The target was the flagellar protein FliT from Bacillaceae, and the binder a 126-residue nanobody. The site lay mostly on two helices near the target's N terminus, where leucines sit among polar and charged side chains.

Target sequence: MNRLLPYRSLSLQLIELINTSSEEKRDEQIQEIERILEERQAVLANAIPPFSDEEKTTGLLLLGLEKQVTEKLSTIKRDIQKDIKQLQSKKQGNQAYVNPYQSLATDGYFYDKRK

Starting nanobody: QVQLVESGGGLVQPGGSLRLSCAASGSIFSANLMGWYRQAPGKQRELVAHIPNRFLIRYADSVKGRFTISRDNAKNTVYLQMNSLKPEDTAVYYCNESEPDLGPDGRIRPGPVLSWGQGTQVTVSS

The predicted pose of the binder on its target:
């Protein structure tokens, strides 16, 4: 049994999920990204030494995959920041009121963001 | 290790509907790829649909718009809702569990198969 294969599987889901993102489903996508990130952390927390040879080999391959995940997360983070900026400009132009979700939609947090 | 059992097949008229179920004897790991395949007599087994998670569903072109795959992880069950059935849908339907892999297009493909079900017959009689 290779305890790191679930981490690989979840990372592949992140990559495709981000590659197929759409503005219309942004809120649902953010929720799923956060869920997958939480599951990845749980997998690592349960994968305690000793490690098998297969797990060590998988771990090395995961270093490269993690670079791809990091790049994809950076891409969607920039897209979300653009969306926040557009919402803030629109709300400032109409009237002065507070976006109740603004404090939740920053730096690695993907909470409700209205479109 | 995990045994998959399909059910819900049968005989149906063209235009009819069937719902297939695939029950796992143990927990399906939510990160693994679940899929439905079919094999008509004298033909190779072909992918019908796969579901890595609820956002990443893919269908064969021949069934798009007619079939819907879903999974219920709490029940360890995968479903295939088949509507507008045609005689060419006649086949043995199998579910499987596989490791996901990433294709050159950045989309998930089936990787190594972990287990197959024993199959359920679907017959659409003209």
């Amino acid at each position: 049994m290779n305890r790191l294969l679930p981490y690989r599987s979840l990372s592949l889901q992140l990559i495709e999920l981000i590659n197929t993102s759409s503005e219309e489903k942004r809120d649902e996508q953010i929720q799923e990204i956060e869920r997958i990130l939480e599951e990845r952390q749980a997998v690592l927390a349960n994968a305690i030494p000793p490690f098998s040879d297969e797990e060590k080999t998988t771990g090395l391959l995961l270093l490269g995959l993690e670079k791809q995940v990091t790049e994809k997360l950076s891409t969607i983070k920039r897209d979300i920041q653009k969306d926040i900026k557009q919402l803030q400009s629109k709300k400032q132009g109409n009237q002065a009121y507070v976006n109740p979700y603004q404090s939740l939609a920053t730096d690695g947090y993907f909470y409700d963001k209205r479109k | 290790q995990v045994q998959l059992v399909e059910s819900g097949g049968g005989l149906v008229q063209p235009g009819g509907s069937l719902r297939l179920s695939c029950a796992a004897s143990g927990s399906i790991f939510s990160a693994n790829l679940m899929g439905w395949y079919r094999q008509a007599p004298g033909k190779q087994r072909e992918l019908v649909a796969h579901i890595p998670n609820r956002f990443l569903i893919r269908y064969a072109d021949s069934v798009k718009g007619r079939f819907t795959i879903s999974r219920d992880n709490a029940k360890n069950t995968v479903y295939l809702q088949m509507n507008s059935l045609k005689p060419e849908d006649t086949a043995v339907y199998y579910c499987n569990e596989s490791e996901p892999d990433l294709g050159p297009d950045g989309r998930i493909r089936p990787g190594p198969v972990l287990s197959w079900g024993q199959g359920t017959q679907v017959t659409v009689s003209s």

Numbering runs sequentially along each chain, not by an antibody scheme. Nothing was measured: the structures were modelled, and each edit's effect was inferred from the predicted interface. Every step was made on the reference, the best design up to that point.

The first step was L33I in CDR1, and this mutant was expected to bind more avidly than the starting design. Neither side chain touched the target steadily. Elsewhere, binder F29 gained packing on target L10, while binder L56 lost it on target Q13 and L17. The β-branched isoleucine may have shifted the neighbouring loops. L33I entered the reference.

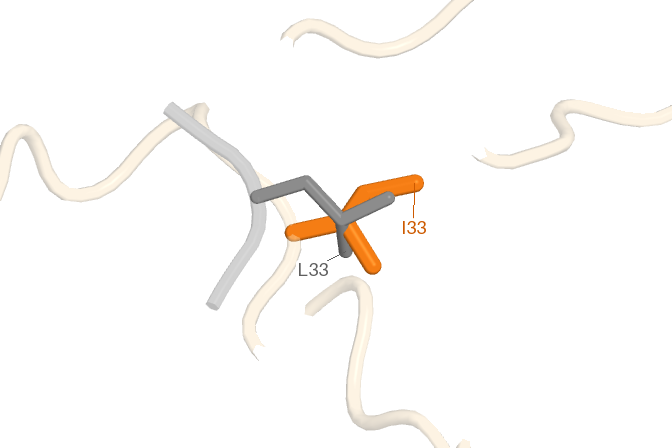
L33I, with no target residue near enough to draw; close-ups show the old side chain in gray, the new in orange and target residues in blue. The close-ups each come from a single predicted structure, whose polar contacts are dashed; the text follows the consensus of the predictions, so the two can differ.

For the F29Y variant in CDR1, predicted binding weakened sharply. The phenylalanine had rested on target P6 and L10, and with tyrosine the complex could not be modelled reliably. That nonpolar patch may have offered no room or partner for a hydroxyl. F29 stayed.

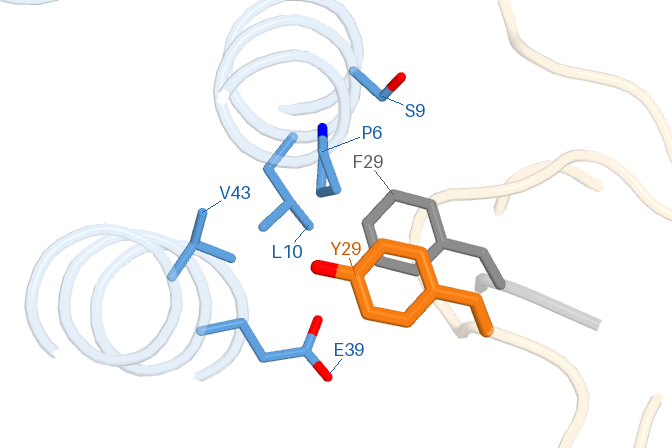
F29Y beside target P6, S9, L10, E39 and V43.

The computed outcome of S30K, also in CDR1, was a large loss of binding. Serine had only grazed target R35 and E39. Lysine might have paired with the glutamate or been repelled by the arginine, but no dependable complex emerged to show either. It was dropped.

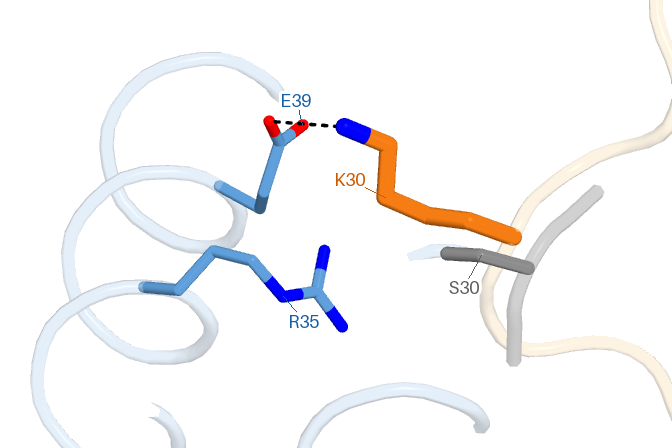
S30K beside target R35 and E39.

The I57T mutant in CDR2 was predicted to bind more tightly than the reference. Threonine keeps the β-branch while adding polarity, but neither residue had a stable target contact, so the contacts left the gain unexplained. The edit was carried forward.

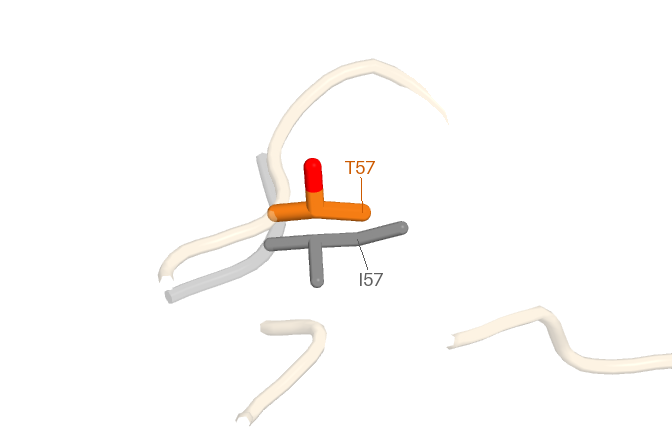
I57T, with no target residue near enough to draw.

With S30R in CDR1 and L56I in CDR2, modelled binding grew stronger. In the reference, S30 now hydrogen-bonded to target E39. Arginine formed salt bridges with both target E32 and E39, and packed against E39 and R35 despite the latter's like charge. Binder residue 56 lay on target E16 before and after. Binder R54 also gained packing on target E32, while binder I108 left target Q13.

The broad guanidinium group may span the two carboxylates in a way lysine could not, although the edits were not tested apart. Both joined the reference.

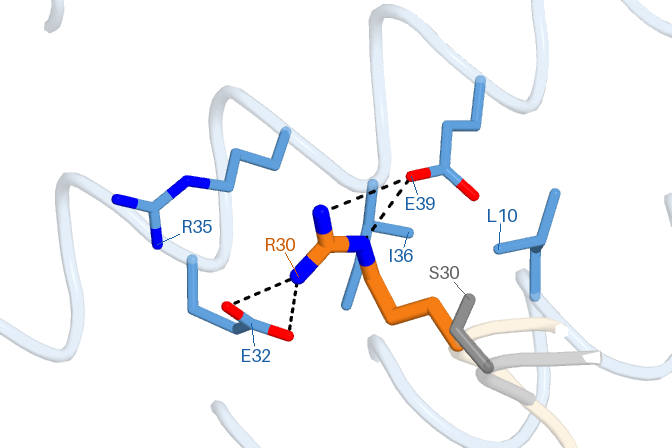
S30R among target L10, E32, R35, I36 and E39.

The predicted result of I33M in CDR1 with P100D in CDR3 was a steep fall in binding. I33 had by now been brushing target Q13. P100 had packed on target S9 and L12, with a backbone hydrogen bond to R8. The variant had no trustworthy placement. Aspartate would loosen the loop and put charge against a leucine, but methionine could also have been responsible. Neither was kept.

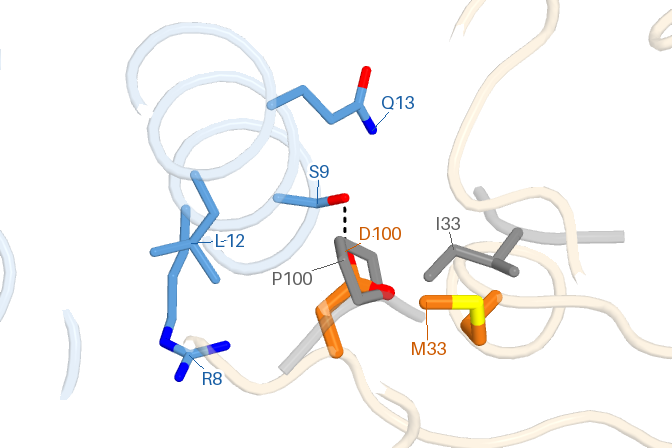
P100D and I33M with target R8, S9, L12 and Q13.

The N53S mutant in CDR2 was expected to bind far less avidly. Asparagine had hydrogen-bonded to target Q13, whereas serine only skimmed Q13 and E32. Binder R54 lost its salt bridge and packing with target E32, though binder I108 regained Q13. Serine was probably too short to replace the amide, and the disturbance seemed to spread along the loop. N53 remained.

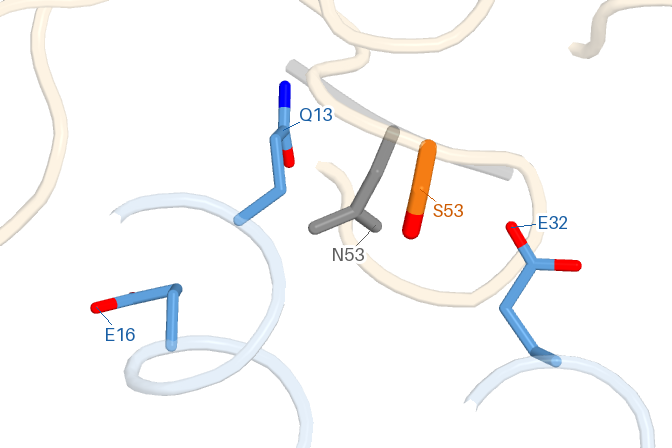
N53S near target Q13, E16 and E32.

For the D101E variant in CDR3, predicted binding strength held about level. Aspartate's salt bridge to target R8 gave way to marginal contact with R8 and L12, while binder F55 picked up target K25. The bridge may have contributed little, or the new packing may have offset its loss. The reference was unchanged.

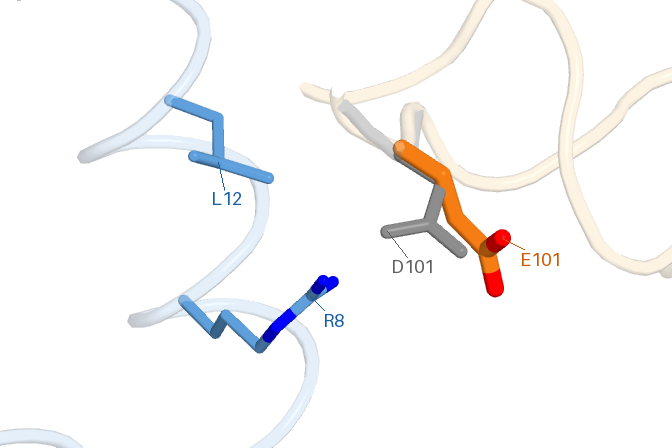
D101E beside target R8 and L12.

The modelled outcome of L102R with R107I, both in CDR3, was much weaker binding. L102 had packed on target L12, and R107 had lain against target E16 and formed a salt bridge with it. No reliable complex was obtained. The pair put charge at a hydrophobic contact and removed it from an ionic one, and either mismatch could have mattered. Both edits were discarded.

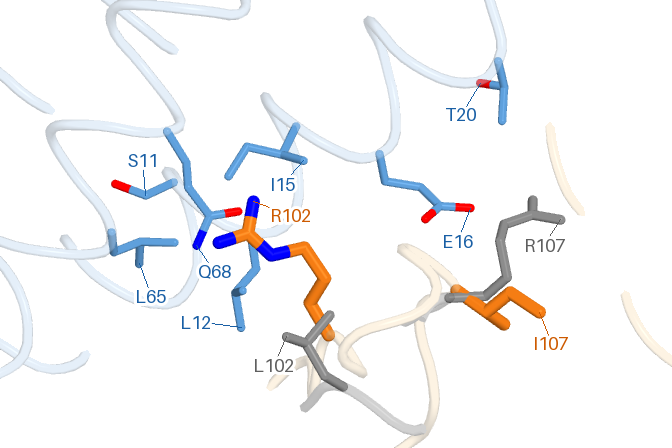
L102R and R107I laid onto the reference's pose, with target S11, L12, I15, E16, T20, L65 and Q68.

The mutant carrying R30F in CDR1 and I108P in CDR3 was predicted to bind far less well. R30 had bridged target E32 and E39, while I108 had packed on target L12 and E16 and hydrogen-bonded to E16 through its backbone. The variant's position on the target was uncertain. Phenylalanine cannot form salt bridges and proline has no backbone NH to donate, so both were plausible causes. Neither was retained.

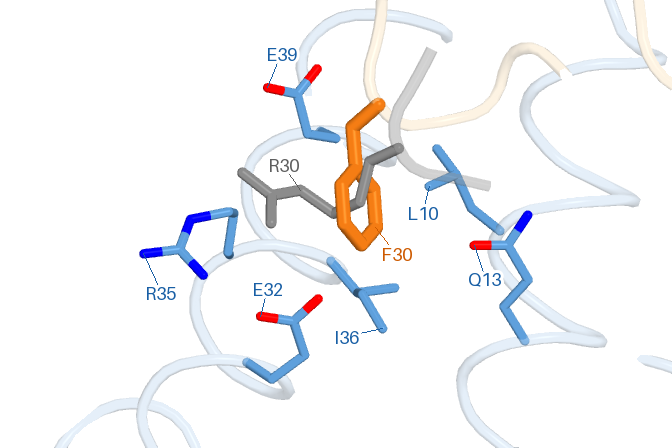
R30F among target L10, Q13, E32, R35, I36 and E39.

For I108K alone, computed binding strength shrank greatly. Isoleucine's contacts with target L12 and E16 gave way to no convincing arrangement. Although lysine might seem suited to the nearby glutamate, the position appeared to need compact nonpolar packing and an ordinary backbone, a reading that also fitted the proline variant. I108 stayed.

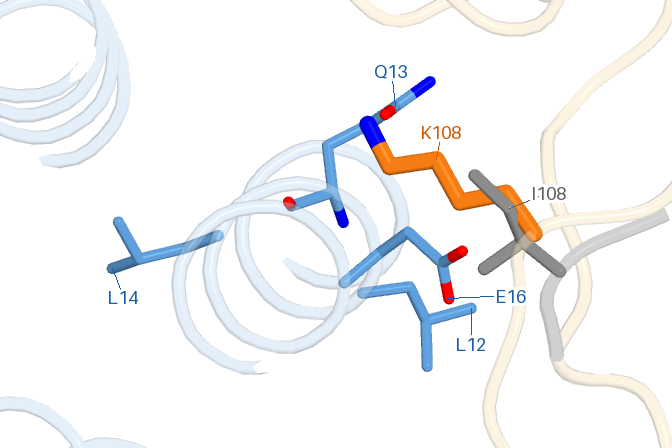
I108K laid onto the reference's pose, with target L12, Q13, L14 and E16.

The expected outcome of F29E was a severe loss of binding. The ring that had covered target P6 and L10 was gone, and the complex was again poorly defined. Together with tyrosine, this suggested that the patch disfavored polar groups, charged or not. The edit was set aside.

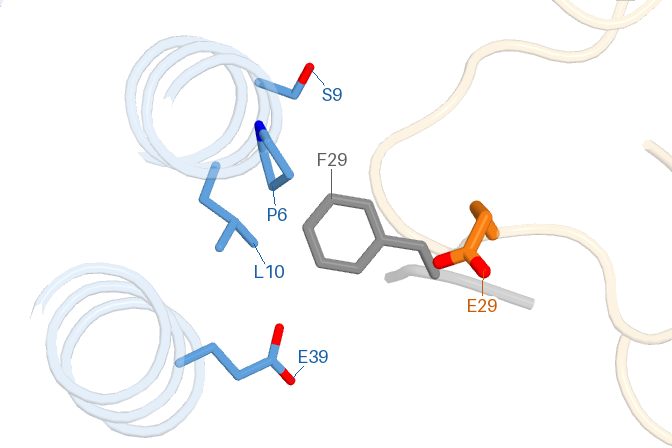
F29E beside target P6, S9, L10 and E39.

The R54N mutant in CDR2 was predicted to bind less avidly than the reference. Arginine had packed on target E32 and formed a salt bridge with it, while the shorter, neutral asparagine made no lasting contact. The bridge apparently outweighed any repulsion from nearby target R35, so R54 was kept.

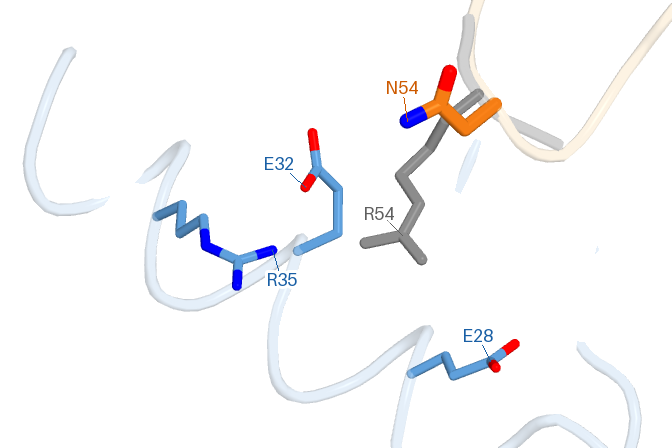
R54N near target E28, E32 and R35.

For the variant with R30N in CDR1 and F55H in CDR2, modelled binding dropped a long way. N30 scarcely reached target E39 and made neither of arginine's salt bridges. F55 had spread across target L17, E28, Q29 and E32, but the smaller, more polar histidine held none of them.

Binder P52 also lost its backbone hydrogen bond to target Q13, and binder R54 and I56 their packing on target E32 and E16, although binder I108 touched Q13 again. Much of CDR2 seemed to have loosened, but the two edits' shares could not be separated. The reference stood.

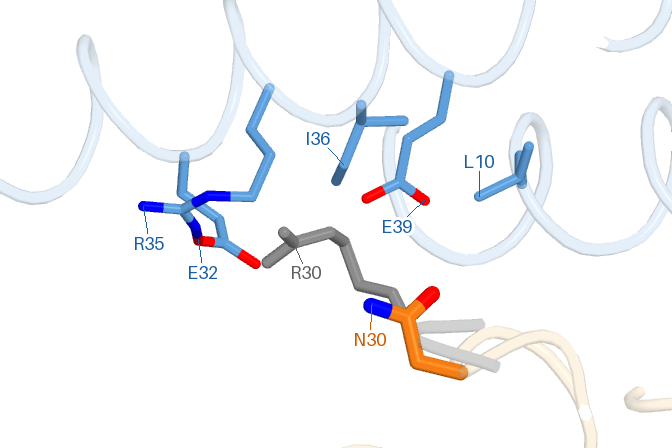
R30N among target L10, E32, R35, I36 and E39.

The predicted outcome of D101N with L102M in CDR3 was no real change in binding. Asparagine replaced the salt bridge to target R8 with a hydrogen bond, and methionine packed on target L12 as leucine had. This suggested that the charge at 101 was dispensable and that another hydrophobic chain could serve at 102. The pair was not adopted.

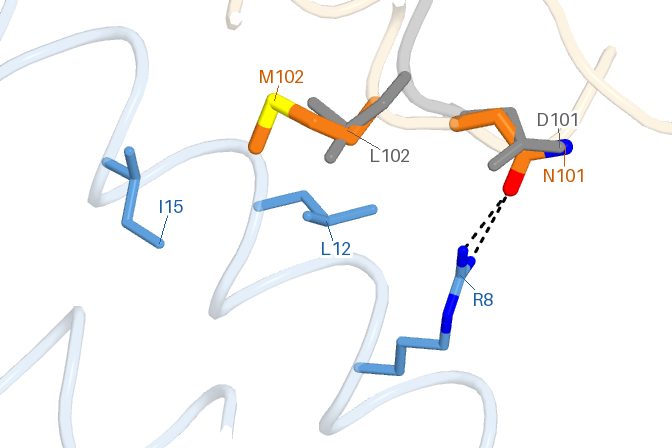
D101N and L102M with target R8, L12 and I15.

The best design overall carried S30R, L33I, L56I and I57T. It was predicted to bind much more strongly than the start, with an interface modelled at moderate confidence.

Final nanobody: QVQLVESGGGLVQPGGSLRLSCAASGSIFRANIMGWYRQAPGKQRELVAHIPNRFITRYADSVKGRFTISRDNAKNTVYLQMNSLKPEDTAVYYCNESEPDLGPDGRIRPGPVLSWGQGTQVTVSS

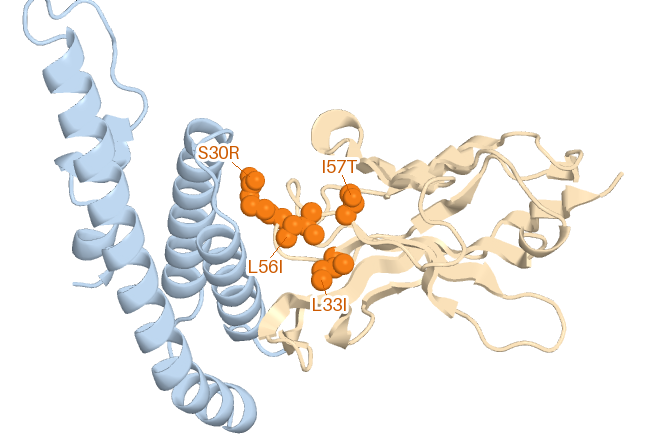
The final complex, with the target in pale blue, the binder in pale orange and side chains that differ from the start as orange spheres.

The predictions favored nonpolar side chains over the target's hydrophobic patches: binder F29 on P6 and L10, and binder I108, P100 and leucine or methionine at 102 around L12. Binder F55 covered target L17 and its neighbours, though it was only replaced as part of a pair. Target Q13 was best served by the amide of binder N53, alongside backbone hydrogen bonds from binder A31 and P52.

The target's glutamates were met by arginines, with binder R54 on E32, R30 across E32 and E39, and R58 and R107 on E16. Of these, only R54 was tested alone. Away from steady contact, the models preferred isoleucine at binder position 33 and threonine at 57, while 101 tolerated glutamate or asparagine. They argued against polar groups at 29, lysine at 30 or 108, and shortening the side chains at 53 and 54.